The target is a DUF488 domain-containing protein.

Target sequence: MIFTSCFRISGHLPQAVAICRRSPKGWTGKAYRPLAPSWPLVKAGLPPEEFIRAYRAEVLDKLNPQKVLDDLGGDNFIMLCWEPPGQFCHRQVVAAWLKKELGLDVPEFNPRLRRHREWLREMQERRSTTPP

Starting nanobody sequence, numbered sequentially along the chain: EVQLVESGGGVVQPGGSLRLSCAASGFTVSSNSSYWYRQAAGIERELIASISRQGFINYVDSVKGRFTISRDNSENTMYLQMNSLRAEDTGLYYCTARRPIEERGNIIETIEYWGQGTLVTVSS

All structures and outcomes described here are computed predictions, and none comes from an assay.

The first design carries p.Arg98Gly, in the binder's CDR3, and predicted binding is greatly reduced. Arg98 forms a salt bridge with target Asp71 and lies against target Lys67, despite their like charges. Glycine offers neither charge nor a side chain to pack, which probably explains why no reliable complex is predicted. The starting design remains the running best.

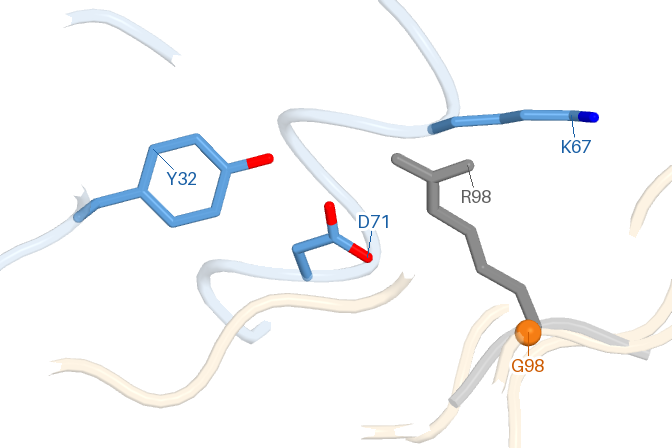
The replacement p.Arg98Gly is overlaid on the earlier pose, with the old side chain in gray, the new residue in orange and target Tyr32, Lys67 and Asp71 in blue. Dashes in these pictures mark polar contacts in a single prediction; some don't hold up in repeat predictions, and the text doesn't count them.

The CDR3 pair p.Arg98Lys + p.Ile107Leu is predicted to be severely damaging. Binder Ile107 makes backbone-to-backbone hydrogen bonds with target Ala31 and Arg33 and rests on target Tyr32 and Pro34. Lysine keeps the charge at 98 and leucine the hydrophobicity at 107, yet the binder cannot be placed with confidence. Side-chain shape may therefore matter at one or both positions.

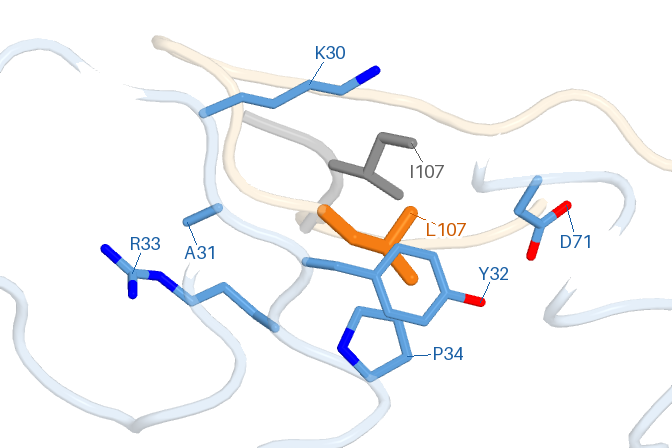
Overlaid on the earlier pose, p.Ile107Leu appears with target Ala31, Tyr32, Arg33 and Pro34.

With p.Gln54Thr + p.Arg98Tyr, in CDR2 and CDR3, the nanobody is expected to be a much weaker binder. In the running best, Gln54 lies against Gly73 in a target loop. Threonine is shorter, and tyrosine cannot reproduce the salt bridge to target Asp71. Either could be responsible, and there is no dependable pose to inspect.

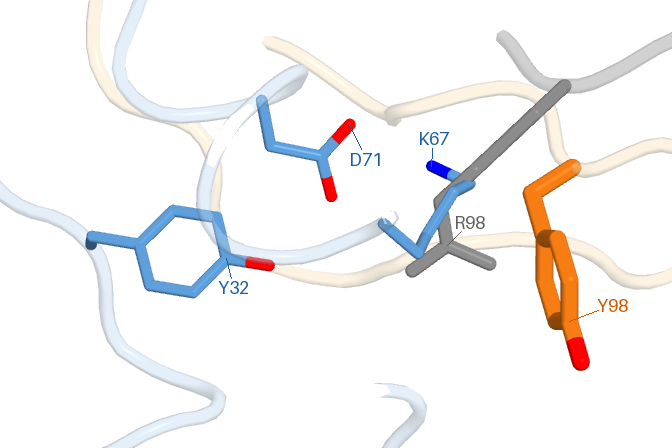
The replacement p.Arg98Tyr is shown with target Tyr32, Lys67 and Asp71.

For p.Ser33Thr + p.Gly105Ala, in CDR1 and CDR3, predicted affinity is far lower. Binder Ser33 only brushes target Asp70, as Gly105 does target Lys30, and the variant's position on the target is uncertain. Such faint contacts do not explain the loss, although tight space or a need for glycine's backbone freedom might.

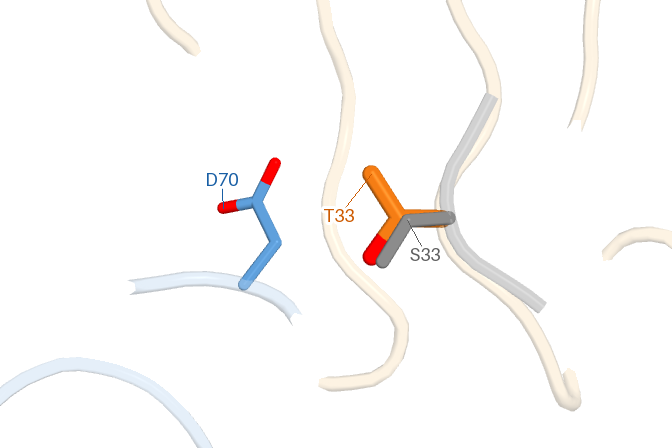
On the earlier pose, p.Ser33Thr is drawn beside target Asp70.

The next design combines p.Ser50Arg + p.Thr110Ala, in CDR2 and CDR3, and predicted binding is improved. Where Ser50 hardly reaches target Gln66, arginine packs against it and forms a salt bridge with target Asp70. Position 110 grazes target Asp71 before and after. Elsewhere, binder Pro100 settles against Asp71, while binder Phe56 and Asn58 lose their packing on target Gly74 and Gln66, respectively. The salt bridge is a tempting explanation, but the alanine could equally be responsible. Both replacements enter the running best.

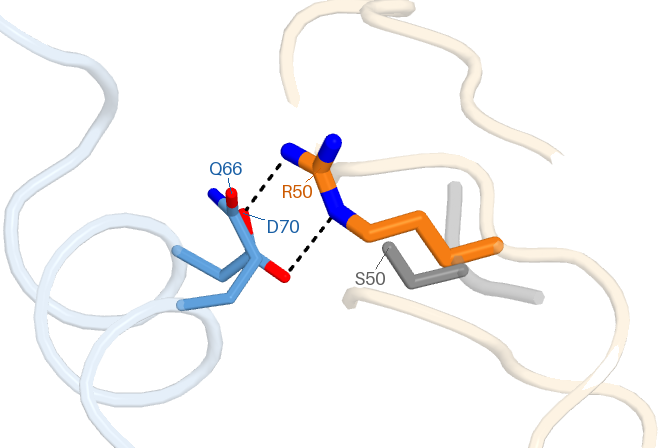
The replacement p.Ser50Arg is shown with target Gln66 and Asp70.

On this background, p.Arg50Ser + p.Ser52Leu, both in CDR2, is predicted to be very harmful. Restoring Ser50 removes the salt bridge to target Asp70, and leucine adds bulk where Ser52 lightly touches the same aspartate. No convincing complex emerges. Since the starting design has a modelled interface with Ser50, suspicion falls more on a hydrophobic group crowding the carboxylate.

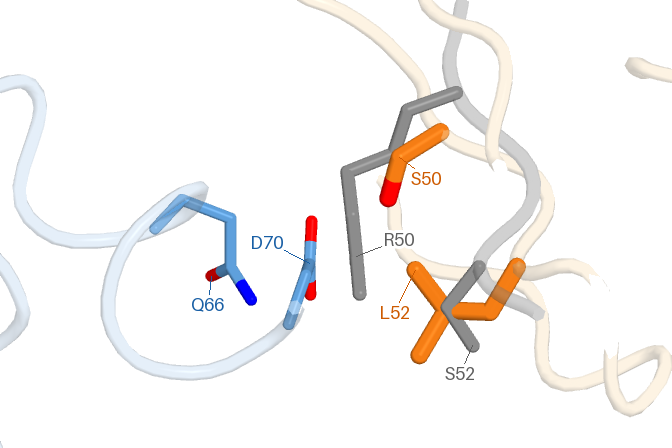
The pair p.Arg50Ser + p.Ser52Leu appears with target Gln66 and Asp70.

Making p.Tyr35Gln + p.Arg50Leu, in CDR1 and CDR2, sharply reduces predicted binding. Binder Tyr35 lies against target Lys67 and hydrogen bonds to target Asp70, which is also Arg50's salt-bridge partner. Glutamine lacks the ring and reach of tyrosine, and leucine is nonpolar. The lack of a reliable pose may reflect an aspartate deprived of its polar partners.

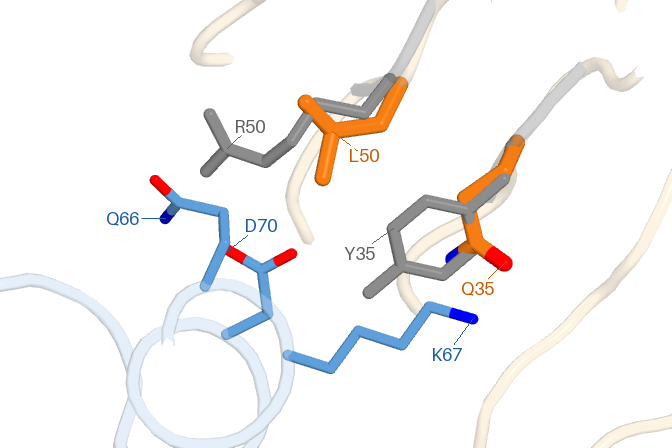
The pair p.Tyr35Gln + p.Arg50Leu is overlaid on the earlier pose with target Gln66, Lys67 and Asp70.

A design with p.Arg50Ser + p.Arg98Tyr is expected to be a far weaker binder. It gives up the arginines that pair with target Asp70 and Asp71, and it has no well-defined placement. Every design that replaces Arg98 fares badly, which suggests that this position accounts for much of the loss.

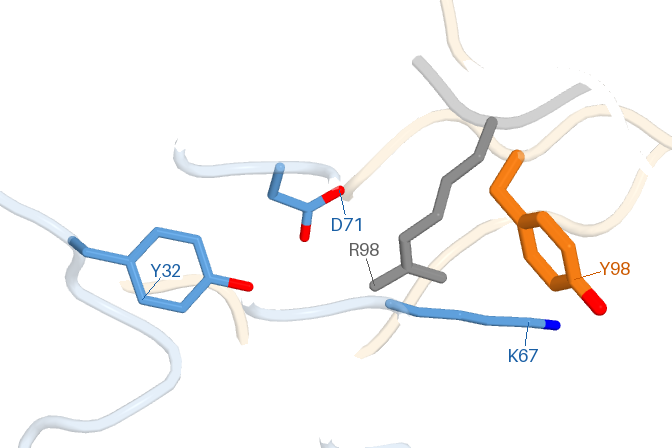
On the earlier pose, p.Arg98Tyr is drawn with target Tyr32, Lys67 and Asp71.

With p.Tyr35Phe + p.Pro100Glu, in CDR1 and CDR3, predicted affinity is much lower. Phenylalanine retains the ring but lacks the hydroxyl for hydrogen bonding to target Asp70. Glutamate puts a flexible acid where rigid Pro100 rests on target Asp71. Both changes seem ill suited to this acidic stretch of helix, though the complex is too uncertain to show their contacts.

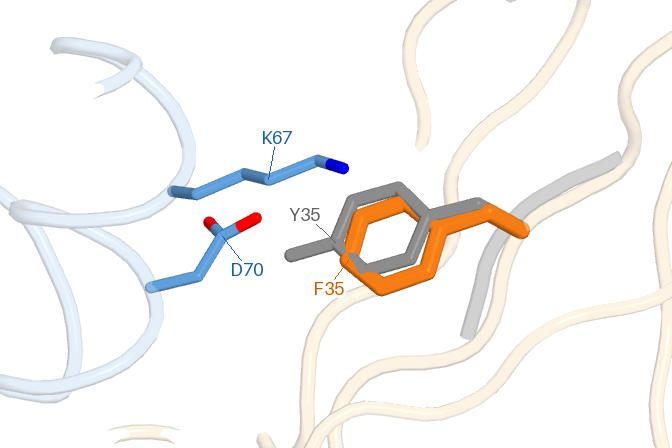
Overlaid on the earlier pose, p.Tyr35Phe appears with target Lys67 and Asp70.

The combination p.Asn32Phe + p.Glu109Gly, in CDR1 and CDR3, is predicted to be advantageous. Binder position 32 has no consistent target contact with either side chain, and position 109 only skims target Pro34 in both forms. Binder Arg50 gains packing on target Asp70, while Arg98 loses packing on target Asp71. These contacts do not explain the gain, which might arise from loop shape or the removal of a negative charge. This design becomes the running best.

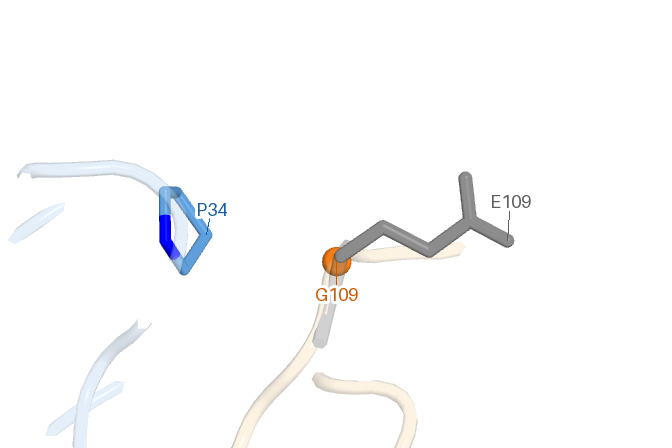
The replacement p.Glu109Gly is shown with target Pro34.

Next comes p.Ser33Asp + p.Asn106Asp, in CDR1 and CDR3, for which predicted binding is reduced. Binder Ser33 now packs against target Asp70, and aspartate keeps that contact while bringing its charge close to target Asp70 and Asp71. At 106, aspartate still rests on target Ala31 but trades a hydrogen bond to its backbone for a salt bridge with target Arg33. Repulsion at binder position 33 plausibly outweighs any benefit from that pairing.

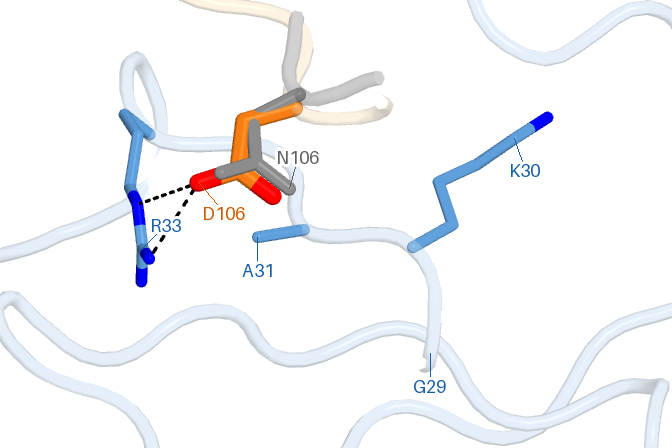
The replacement p.Asn106Asp appears with target Gly29, Lys30, Ala31 and Arg33.

The single CDR3 replacement p.Glu103Arg leaves predicted binding essentially unchanged. Neither side chain has a steady contact with the target, which probably explains why the charge can be reversed. The hydrogen bond from binder Asn106 to the backbone of target Ala31 disappears without evident cost. The running best keeps Glu103.

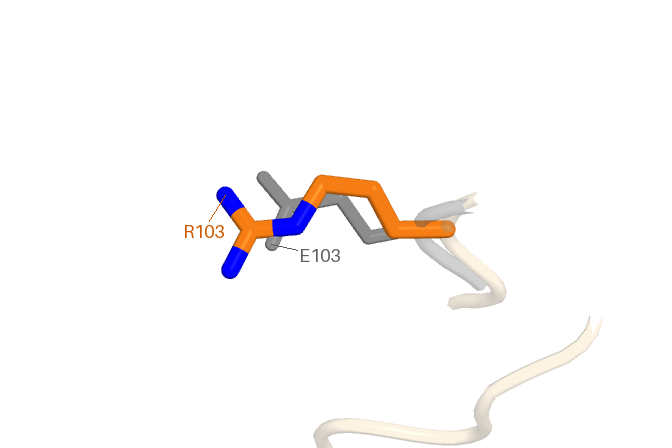
The replacement p.Glu103Arg is shown with no target residue near enough to draw.

Also in CDR3, p.Pro100Asn + p.Asn106Arg is predicted to be highly damaging. The design removes the proline that packs against target Asp71 and puts a long cation in place of the asparagine at target Ala31. No trustworthy pose results. A looser loop, crowding, or repulsion from target Arg33 could each contribute.

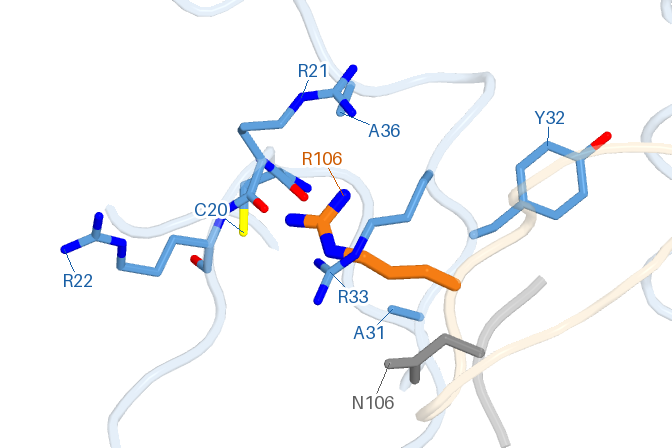
On the earlier pose, p.Asn106Arg is drawn with target residues including Arg21, Arg22, Ala31 and Arg33.

For p.Ser52Tyr + p.Gly109Asp, in CDR2 and CDR3, predicted affinity is far lower. In the running best, Ser52 and Gly109 make only glancing contact with target Asp70 and Pro34, respectively, and the variant cannot be positioned reliably. Tyrosine may be too large for position 52, while aspartate returns an acid to 109. Their effects cannot be separated.

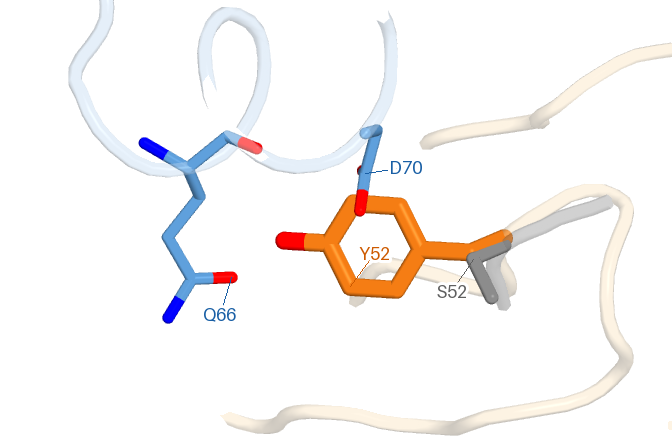
Overlaid on the earlier pose, p.Ser52Tyr appears with target Gln66 and Asp70.

The pair p.Arg53Tyr + p.Asn106Gln, in CDR2 and CDR3, is predicted to be tolerated, with no clear gain. Binder Arg53 only brushes target Asp70, Asp71 and Gly73, and tyrosine makes no lasting contact. Gln106 stays against target Ala31 and hydrogen bonds to target Arg33 instead of the Ala31 backbone. Apparently little is lost at either site, and neither replacement is carried forward.

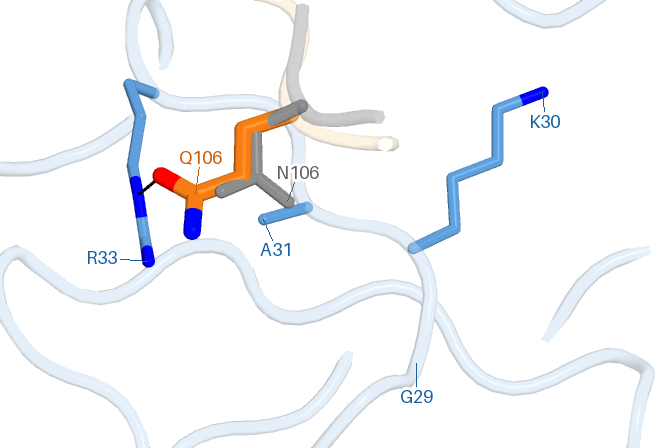
The replacement p.Asn106Gln is shown with target Gly29, Lys30, Ala31 and Arg33.

With p.Gln54Tyr + p.Pro100Tyr, in CDR2 and CDR3, the design is expected to be a much weaker binder. Large rings replace the residues that lie against target Gly73 and Asp71, and the modelled complex becomes unreliable. Every design that replaces Pro100 does poorly, hinting that its compact, rigid ring matters, but each also carries another replacement.

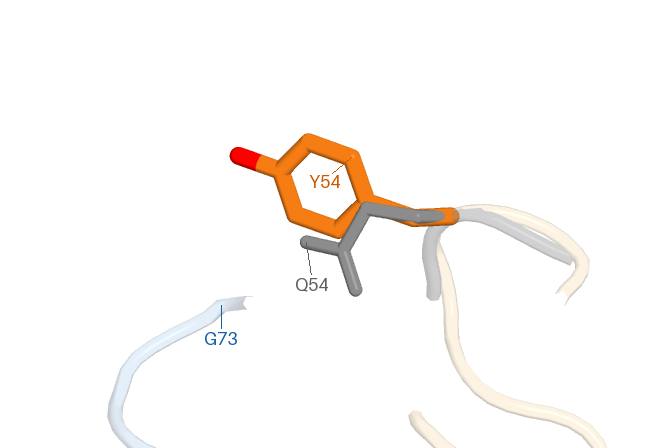
On the earlier pose, p.Gln54Tyr is drawn beside target Gly73.

The CDR2 replacement p.Arg50Ser, made alone, is predicted to be helpful. Serine gives up the salt bridge to target Asp70 and only grazes that residue and target Gln66. In exchange, binder Ser52 packs against Asp70, and binder Phe56 against target Gly74 and Asp75. The smaller residue may let CDR2 sit more snugly, a fit apparently worth more than the salt bridge. This also suggests that the earlier losses involving p.Arg50Ser come from its partner replacements, although the background differs. Ser50 enters the running best.

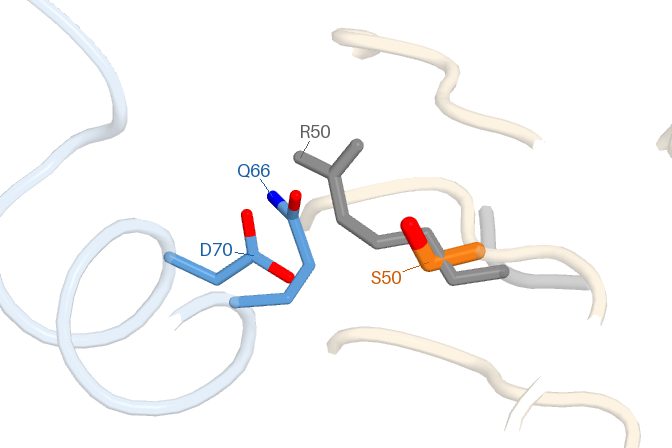
The replacement p.Arg50Ser appears with target Gln66 and Asp70.

Adding p.Ser52Glu + p.Ile107Val, in CDR2 and CDR3, greatly reduces predicted binding. Valine preserves the backbone hydrogen bonds to target Ala31 and Arg33 and packs on target Pro34 as well as Tyr32. Glu52 still lies against target Asp70, but binder Gln54 and Phe56 lose their packing on the target loop from Gly73 to Asp75. A longer, acidic residue at 52 displacing CDR2 is the likelier cause, though it is not tested alone. The running best is retained.

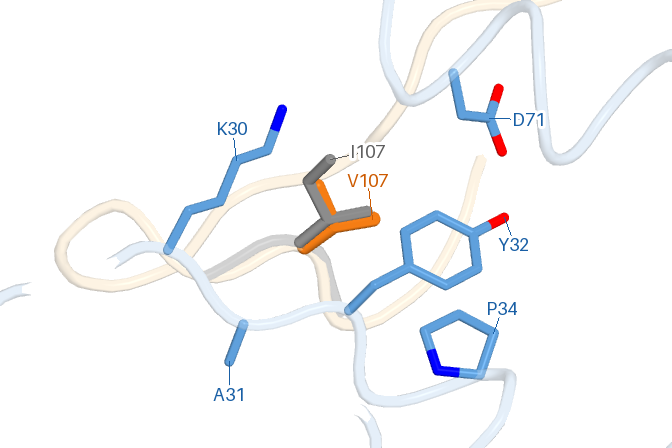
The replacement p.Ile107Val is shown with target Lys30, Ala31, Tyr32, Pro34 and Asp71.

The best design overall differs from the start by p.Asn32Phe + p.Glu109Gly + p.Thr110Ala, and its predicted affinity is far higher.

Final sequence: EVQLVESGGGVVQPGGSLRLSCAASGFTVSSFSSYWYRQAAGIERELIASISRQGFINYVDSVKGRFTISRDNSENTMYLQMNSLRAEDTGLYYCTARRPIEERGNIIGAIEYWGQGTLVTVSS

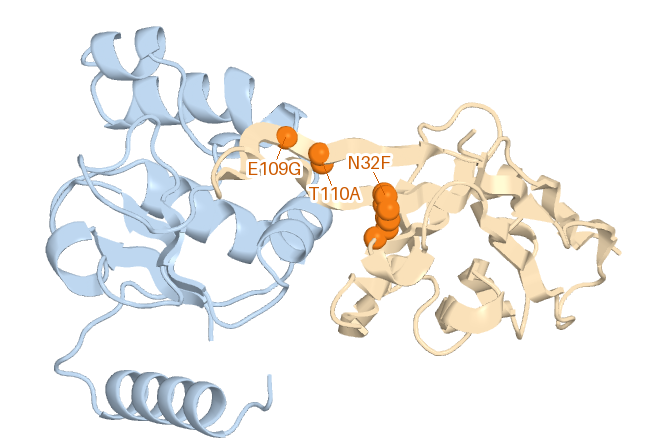
The whole final complex shows the target in pale blue and the binder in pale orange, with side chains that differ from the start as orange spheres.

The predictions favor a binder that meets the target helix bearing Gln66, Lys67, Asp70 and Asp71 with well-placed polar groups. Binder Tyr35 supplies a ring for packing and a hydrogen bond to Asp70, Arg98 forms a salt bridge with Asp71, and Pro100 packs on that same aspartate. Of these, only Arg98 is tested by a single replacement. Target Lys67 receives a hydrogen bond from framework Tyr37 and a salt bridge from binder Glu112, while binder Leu47 and Asn58 rest on target Gln66, although these positions are never varied.

Around the helix, the favored design lays Gln54 and Phe56 against the target loop from Gly73 to Asp75. It also pairs the backbone of Ile107 with target Ala31 and Arg33, with its hydrophobic side chain on target Tyr32. A neutral amide appears to suit binder position 106, and positions 53 and 103 tolerate the changes tried. Small residues are favored at 50, 52, 109 and 110, along with phenylalanine at 32, though the gains involving 32, 109 and 110 come from paired replacements with little direct contact.

The predictions argue against replacing Arg98 and, less directly, against bulk at binder position 52 or acidic side chains facing target Asp70 and Asp71. They also favor keeping CDR2 closely packed over adding a salt bridge at its expense.